Designing a minibinder for an archaeal DUF7718 protein

The target is a DUF7718 domain-containing protein from a Candidatus Diapherotrites archaeon: MLHDNGQEGVEKTFERVVAISENDRIVLKARRVKKKITSLAIIGITNIEGREHQIVRFDMSHGFLHKDLLFEPKGGKERIFGKIDGKLVERIINETASEFEAMKRKYSRKIREGKK

The starting design is a helical minibinder of 64 residues: MIKVTKKEKKEIIKITEKSGAEDGLVVYLAIFGLEISEEQIEELKEDYKDYPEIVEFLENLLKK

Computed backbone of the complex, before any changes:
Amino acid sequence: MLHDNGQEGVEKTFERVVAISENDRIVLKARRVKKKITSLAIIGITNIEGREHQIVRFDMSHGFLHKDLLFEPKGGKERIFGKIDGKLVERIINETASEFEAMKRKYSRKIREGKK
Amino acid sequence: MIKVTKKEKKEIIKITEKSGAEDGLVVYLAIFGLEISEEQIEELKEDYKDYPEIVEFLENLLKK
């Protein structure tokens, strides 16, 4: 007997914000169907001169998280190995928060060179 | 909105490790902001009704 008559559970979205500082935050976005996470993004955002900039982004693709450093000219990309569970997500949030000032400084320096 | 402590957030991580990688990730994400509505808790209890440890965790959040 198939439970999959083209009928799946209702898709639900989560968005959560972790403040790092006045201008910096981590945004967690996910979609789920019942107990299954169908998409996940963890995004480091800074506000520079009234504009929001994404400086680091983790996206789920093909069952793995991929880290993208958006301040690198060619895009620093890295595959994160391991199960995507609460332990991994917690580690990513904590590490991103602890490294955020260094990443933000690199990003700001590149903006100044290109836009100011 | 029901407040969730940092201890409870860590507790769900341990519970989900025992039950499997994906079973509790949804609950972890729902309580990530250290608050959750009663409506969300009831939805999760139905979704996780076959996992008594997760249901018990969720019911304990309601009892506060």

The site on the target spans strands carrying F14, R16, R32 and I37, loops bearing K35 and K83, and a helix with G86, K87 and E90. The binder lays its second helix across this surface, flanked by the first and third. All structures and binding changes here come from a computer model, not from measurement.

Each candidate alters the working design, the best binder so far, and replaces it only by improving on it. Substituted positions are always the binder's.

Does E to H at position 22, a loop residue that grazes the target's K35, do anything to binding at all?

Result: Not really, it is predicted to be neutral. The histidine brushes the target's K83 instead, and neither marginal contact seems to matter much.

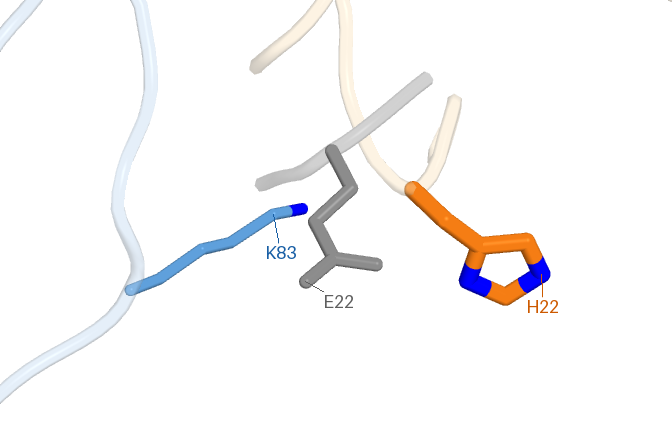
E to H at position 22 near the target's K83, with the old binder overlaid on the new pose, the old side chain gray, the new one orange and target residues blue. Dashes in these pictures mark polar contacts in a single prediction; the text counts only contacts that most of the models share.

Take E to D at position 22 with L to F at position 25, where leucine rests against the target's I37, I84 and D85. Does binding drop?

Result: Yes, predicted binding drops. The aspartate still grazes the target's K35, but the phenylalanine finds no stable contact. The ring may not fit leucine's niche, though the pair hides each substitution's share.

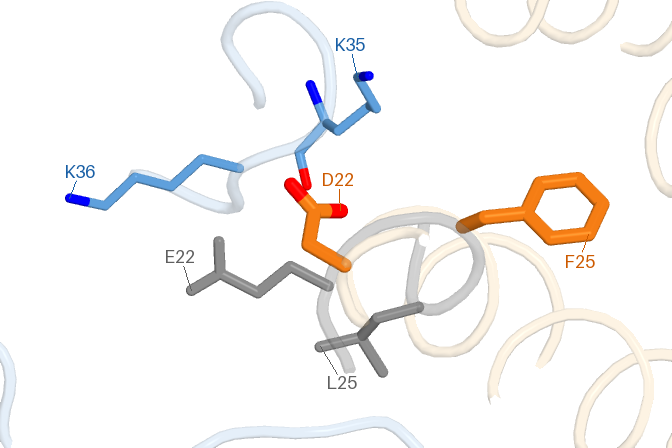
E to D at position 22 and L to F at position 25, old binder overlaid on the new pose, with the target's K35 and K36.

In the third helix, the binder's Q40 just reaches the target's R16. Does Q to M at position 40 make a stronger binder?

Result: Yes, stronger in the model, and this becomes the working design. Methionine lightly touches the target's F14 and R32, while the binder's L29 gains a backbone hydrogen bond to the target's R16. A flexible, nonpolar chain probably suits the aromatic neighbor better than an amide does.

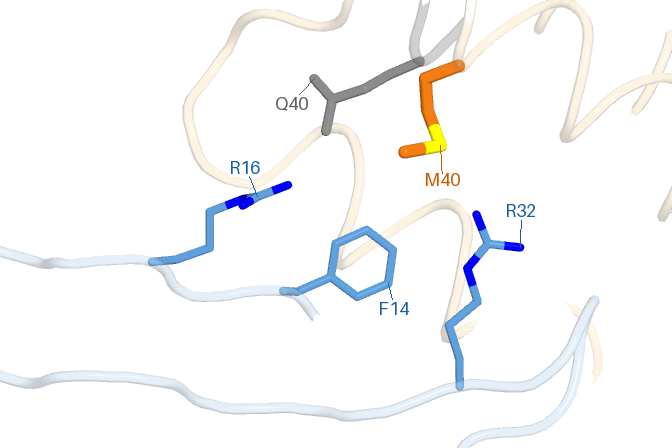
Q to M at position 40, with the target's F14, R16 and R32.

The binder's V26 nestles among the target's F14, R32, K35 and I37. Does V to A at position 26 affect binding?

Result: Yes, it is predicted to weaken it. Alanine keeps only the target's R32 and K35, and the backbone bond from position 29 disappears. In this setting, valine's extra carbons seem to help cover the hydrophobic patch.

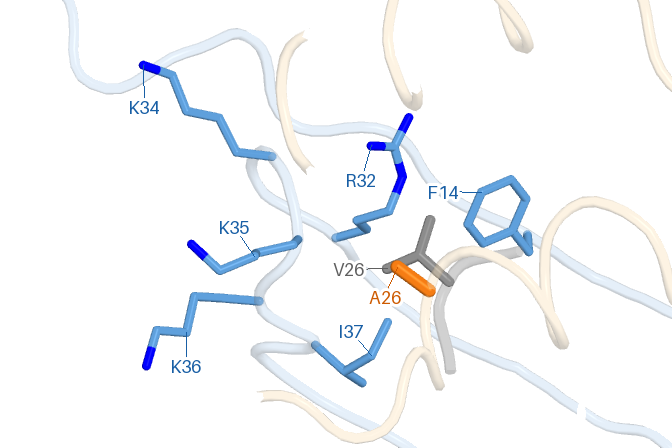
V to A at position 26, with the target's F14, R32, K35 and I37.

Now combine V to A at position 26 with L to G at position 34, a loop residue with no lasting target contact. Does binding fall?

Result: Yes, it falls in the model. Alanine touches the target's K35 and I37, glycine makes no stable contact, and the binder's A30 leaves the target's F14. The shortened side chain at 26 could account for the loss.

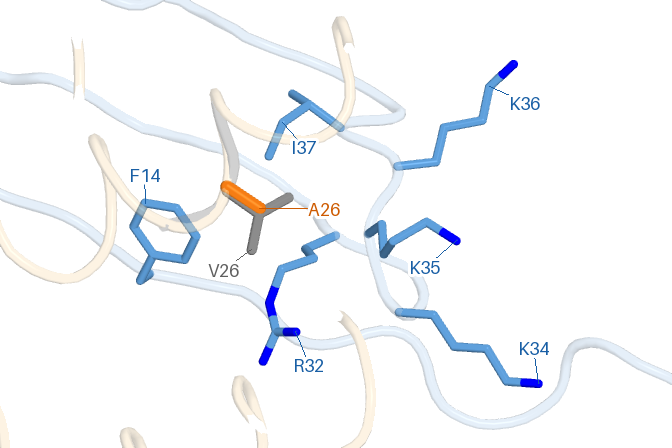
V to A at position 26 in the paired candidate, with the target's F14, R32, K35 and I37.

The binder's I41, in the third helix, makes no stable contact with the target. Does I to A at position 41 give a stronger binder?

Result: No, it is predicted to bind about as well. Alanine also stays clear of the interface, which likely explains the indifference.

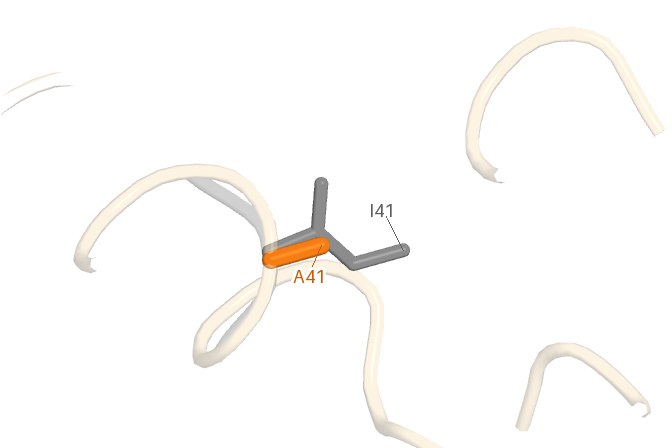
I to A at position 41, with no target residue close enough to draw.

The binder's L29 leans on the target's F14, and its backbone bonds to the target's R16. Does L to E at position 29 change binding?

Result: Yes, it weakens predicted binding sharply. Glutamate keeps both contacts and adds a salt bridge to the target's R16, but the binder's V26 and A30 lose the target's F14. Putting a charge on a hydrophobic patch probably costs more than the bridge repays.

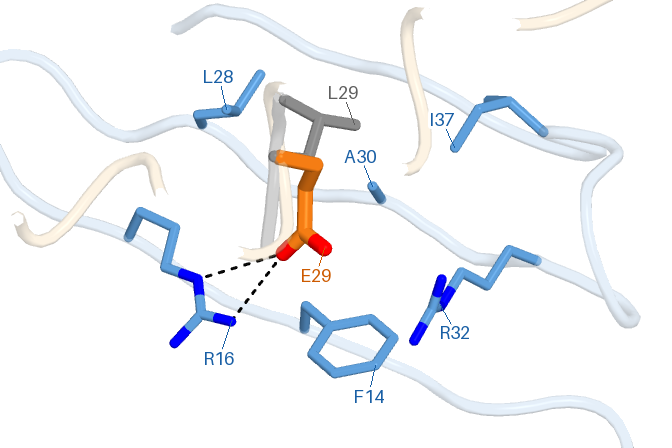
L to E at position 29, with the target's F14, R16, L28 and I37.

The binder's Y28 lies against the target's G86 and V89, and its A30 meets the target's F14 and R16. With Y to H at position 28 and A to V at position 30, does binding drop?

Result: Yes, the predicted drop is steep, and the binder sits differently. Histidine only skims the target's F14, and valine has no stable partner. A smaller ring, crowding at position 30, or both could be responsible.

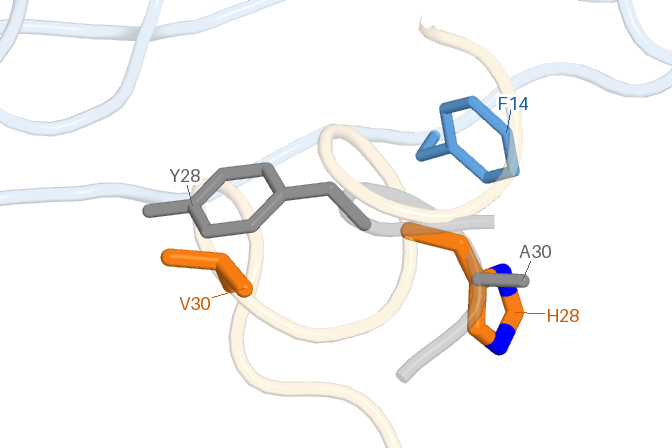
Y to H at position 28 and A to V at position 30, old binder overlaid on the new pose, with the target's F14.

The binder's F32 presses on the target's R16, V18 and I93. Does F to A at position 32, together with V to A at position 26, make a stronger binder?

Result: Yes, it is predicted to be stronger, and both substitutions are kept. The new A26 touches the target's I37, the new A32 grazes its V18 and L28, and the binder's L29 reaches the target's L40. Since alanine at 26 fared worse alone, the gain points to position 32, where removing the ring may let the helix settle better.

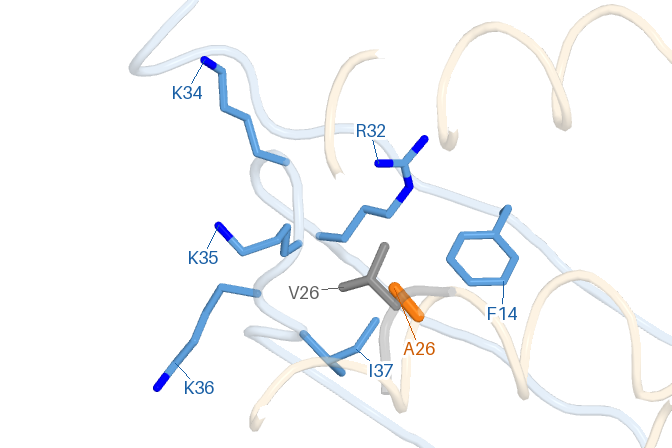
V to A at position 26, with the target's F14, R32, K35 and I37.

The binder's A26 now rests on the target's I37, and its G33 skims the target's V17 and V18. Do A to Y at position 26 and G to D at position 33 shift binding?

Result: Yes, they greatly weaken it in the model. Tyrosine contacts the target's F14, R32 and I37, and aspartate forms a salt bridge with its R16. However, the binder's L29 loses the target's I37, and the binder's E17 nears the like-charged target residue D85. The larger side chains may push the binder out of place.

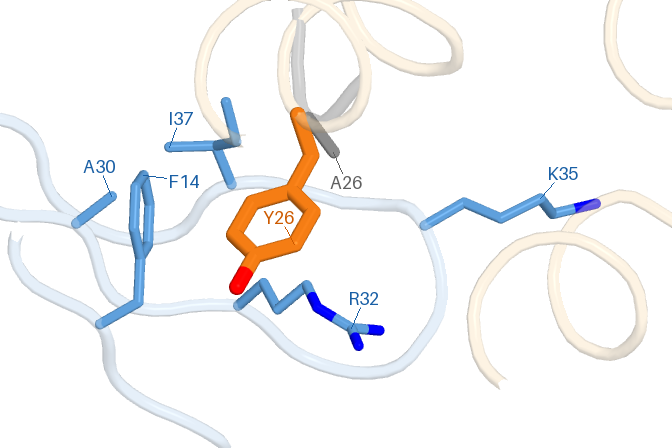
A to Y at position 26, with the target's F14, R32 and I37.

The binder's I13 covers the target's G86, K87 and E90, while its E22 now lies against the target's K83. With I to V at position 13 and E to Y at position 22, does binding drop?

Result: Yes, predicted binding drops a long way. Valine no longer reaches the target's E90, tyrosine finds no stable contact, and the binder's A26 loses the target's I37. Thinner packing is a plausible cause, but neither substitution is tested alone.

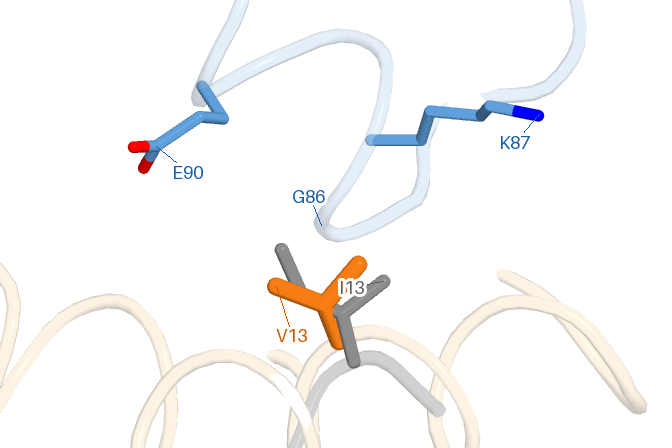
I to V at position 13, with the target's G86, K87 and E90.

Do L to G at position 34 and I to A at position 41, both without stable target contacts, together give a stronger binder?

Result: Yes, stronger by prediction, and both join the working design. Neither new residue engages the target. The binder's A26 and M40 pick up the target's K35 and F14 respectively, while a salt bridge and a hydrogen bond to the target's E90 vanish. These contacts do not clearly explain the gain, which may reflect an adjustment within the binder.

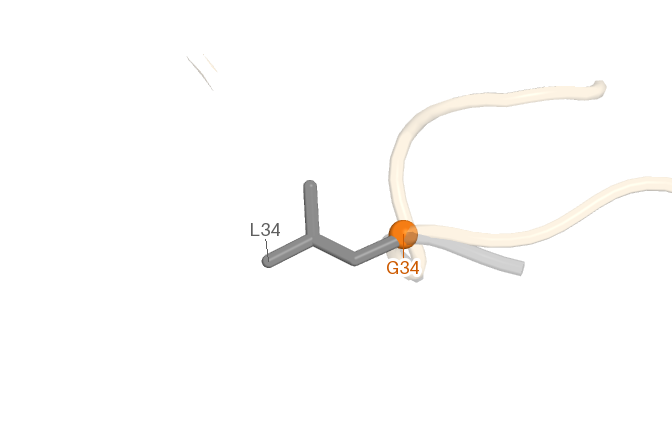
L to G at position 34, with no target residue close enough to draw.

The binder's L29 now sits among the target's F14, I37 and L40. Does L to Y at position 29 do anything to binding?

Result: Yes, it is predicted to weaken it severely. Tyrosine touches more of the target, including L28 and V89, and hydrogen bonds to the backbone of the target's A41. The ring and hydroxyl are probably a poor fit for a spot that suits a compact, nonpolar chain.

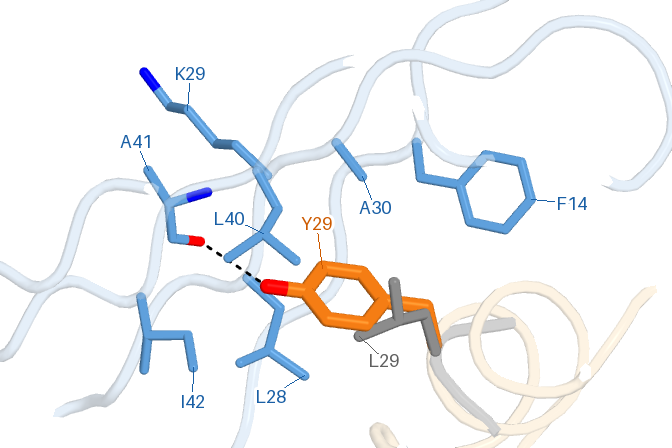
L to Y at position 29, with the target's F14, L28, L40 and A41.

Consider T to A at position 16, which has no stable target contact, with A to F at position 32, which grazes the target's V18 and L28. Does binding drop?

Result: Yes, heavily in the model. Position 16 stays uninvolved, and phenylalanine regains the target's R16, V18 and I93, while the binder's A26 loses the target's I37. This fits the idea that bulk at 32 is unhelpful, although the other substitution may contribute.

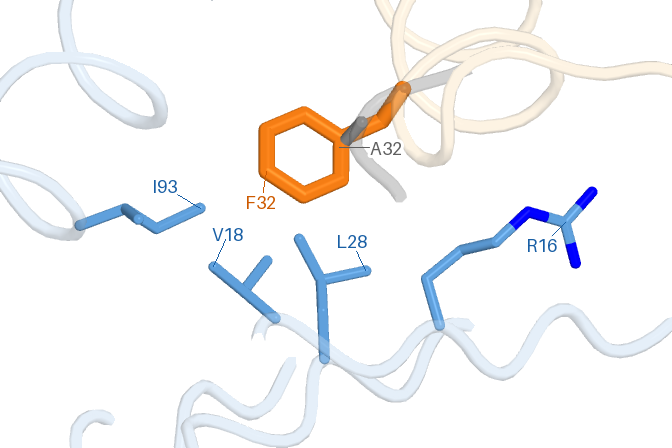
A to F at position 32, with the target's R16, V18, L28 and I93.

The binder's G20 backbone bonds to the target's K83, and its A26 touches the target's K35 and I37. Do G to S at position 20 and A to V at position 26 make a stronger binder?

Result: No, predicted binding is about the same. Serine only brushes the target's K83, while valine adds the target's R32. A lost bond and better packing may cancel.

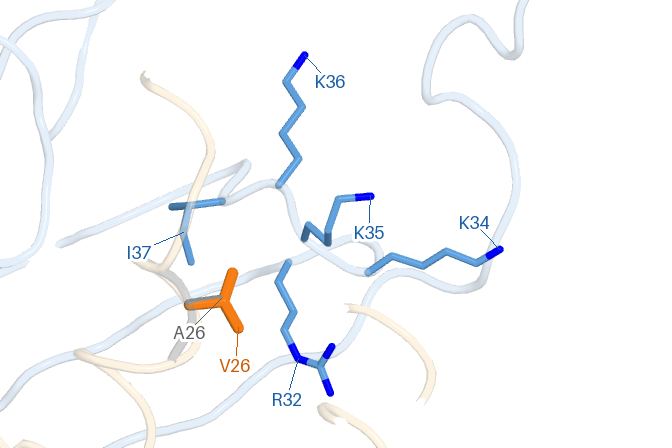
A to V at position 26, with the target's R32, K35 and I37.

The binder's E17 forms a salt bridge with the target's K87, and its L44 grazes the target's R32. Do E to D at position 17 and L to Y at position 44 affect binding?

Result: Yes, they weaken predicted binding. Tyrosine lies against the target's R32 and hydrogen bonds to it, but aspartate loses the bridge, probably because it is one carbon shorter. That loss may outweigh the new bond.

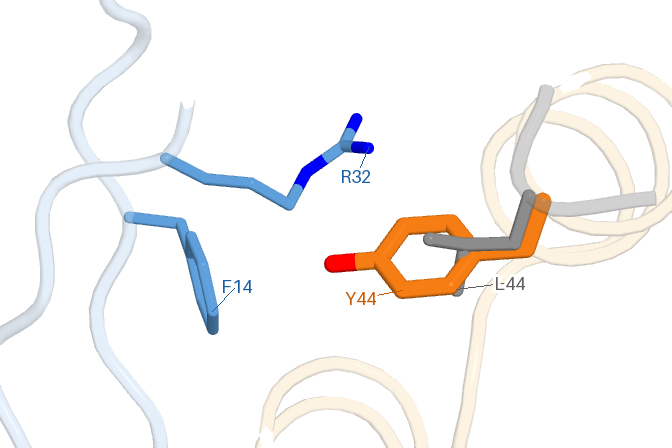
L to Y at position 44, with the target's F14 and R32.

With E to Q at position 35, a loop residue just within reach of the target's R16, does binding drop?

Result: No, it holds steady in the model. Glutamine makes the same glancing contact, so this charge seems dispensable.

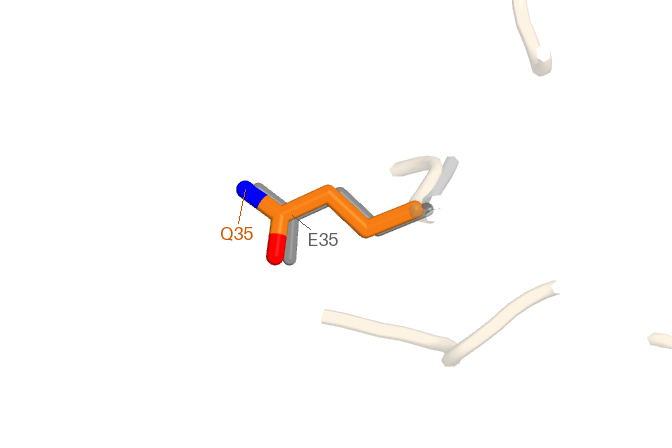
E to Q at position 35, with no target residue close enough to draw.

The binder's A26 touches the target's K35 and I37, and its G33 skims the target's R16, V17 and V18. Do A to Y at position 26 and G to N at position 33 make a stronger binder?

Result: No, it is predicted to be weaker. Tyrosine meets the target's F14, R32 and I37, and asparagine its R16 and V18. Yet the salt bridge to the target's K87 goes, and the binder's L29 again loses the target's I37. Crowding is plausible, from either position.

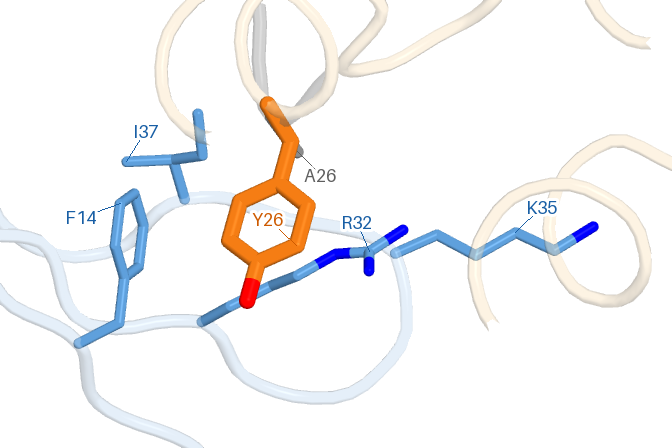
A to Y at position 26, with the target's F14, R32, K35 and I37.

The best design carries M40, A26, A32, G34 and A41. It has a confidently modelled interface and is predicted to bind far better than the start: MIKVTKKEKKEIIKITEKSGAEDGLAVYLAIAGGEISEEMAEELKEDYKDYPEIVEFLENLLKK

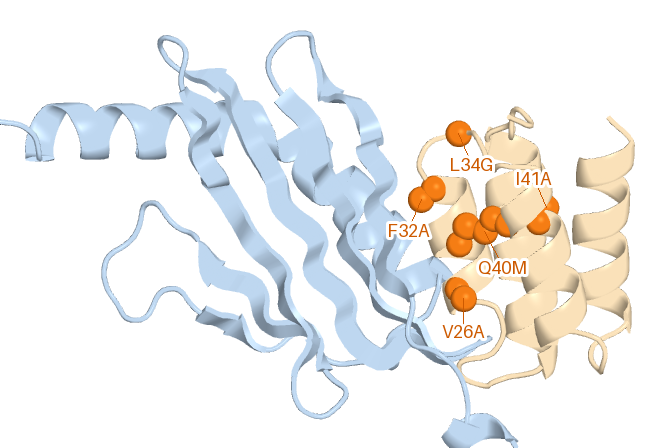
The final complex, with the target pale blue, the binder pale orange and side chains that differ from the start as orange spheres.

For this target, the predictions favor a core of modest, nonpolar side chains. Leucine at binder position 29 covers the target's F14, I37 and L40, supported by leucine at 25, alanine or valine at 26, and methionine at 40. Small residues appear to suit positions 30, 32 and 33. The binder's I13 and Y28 rest on the target's helix around G86.

Around that core, the favored design pairs acids with the target's basic residues: the binder's E17 reaches K87, its E43 reaches K12 and R32, and its D47 reaches R32. The binder's Y48 and Y51 lie against the target's K35.

The predictions argue against glutamate or tyrosine at 29 and, less directly, against aromatic rings at 25, 26 or 32 and shorter side chains at 13 or 17. An extra contact or salt bridge is often a poor trade when it disturbs the packing around it.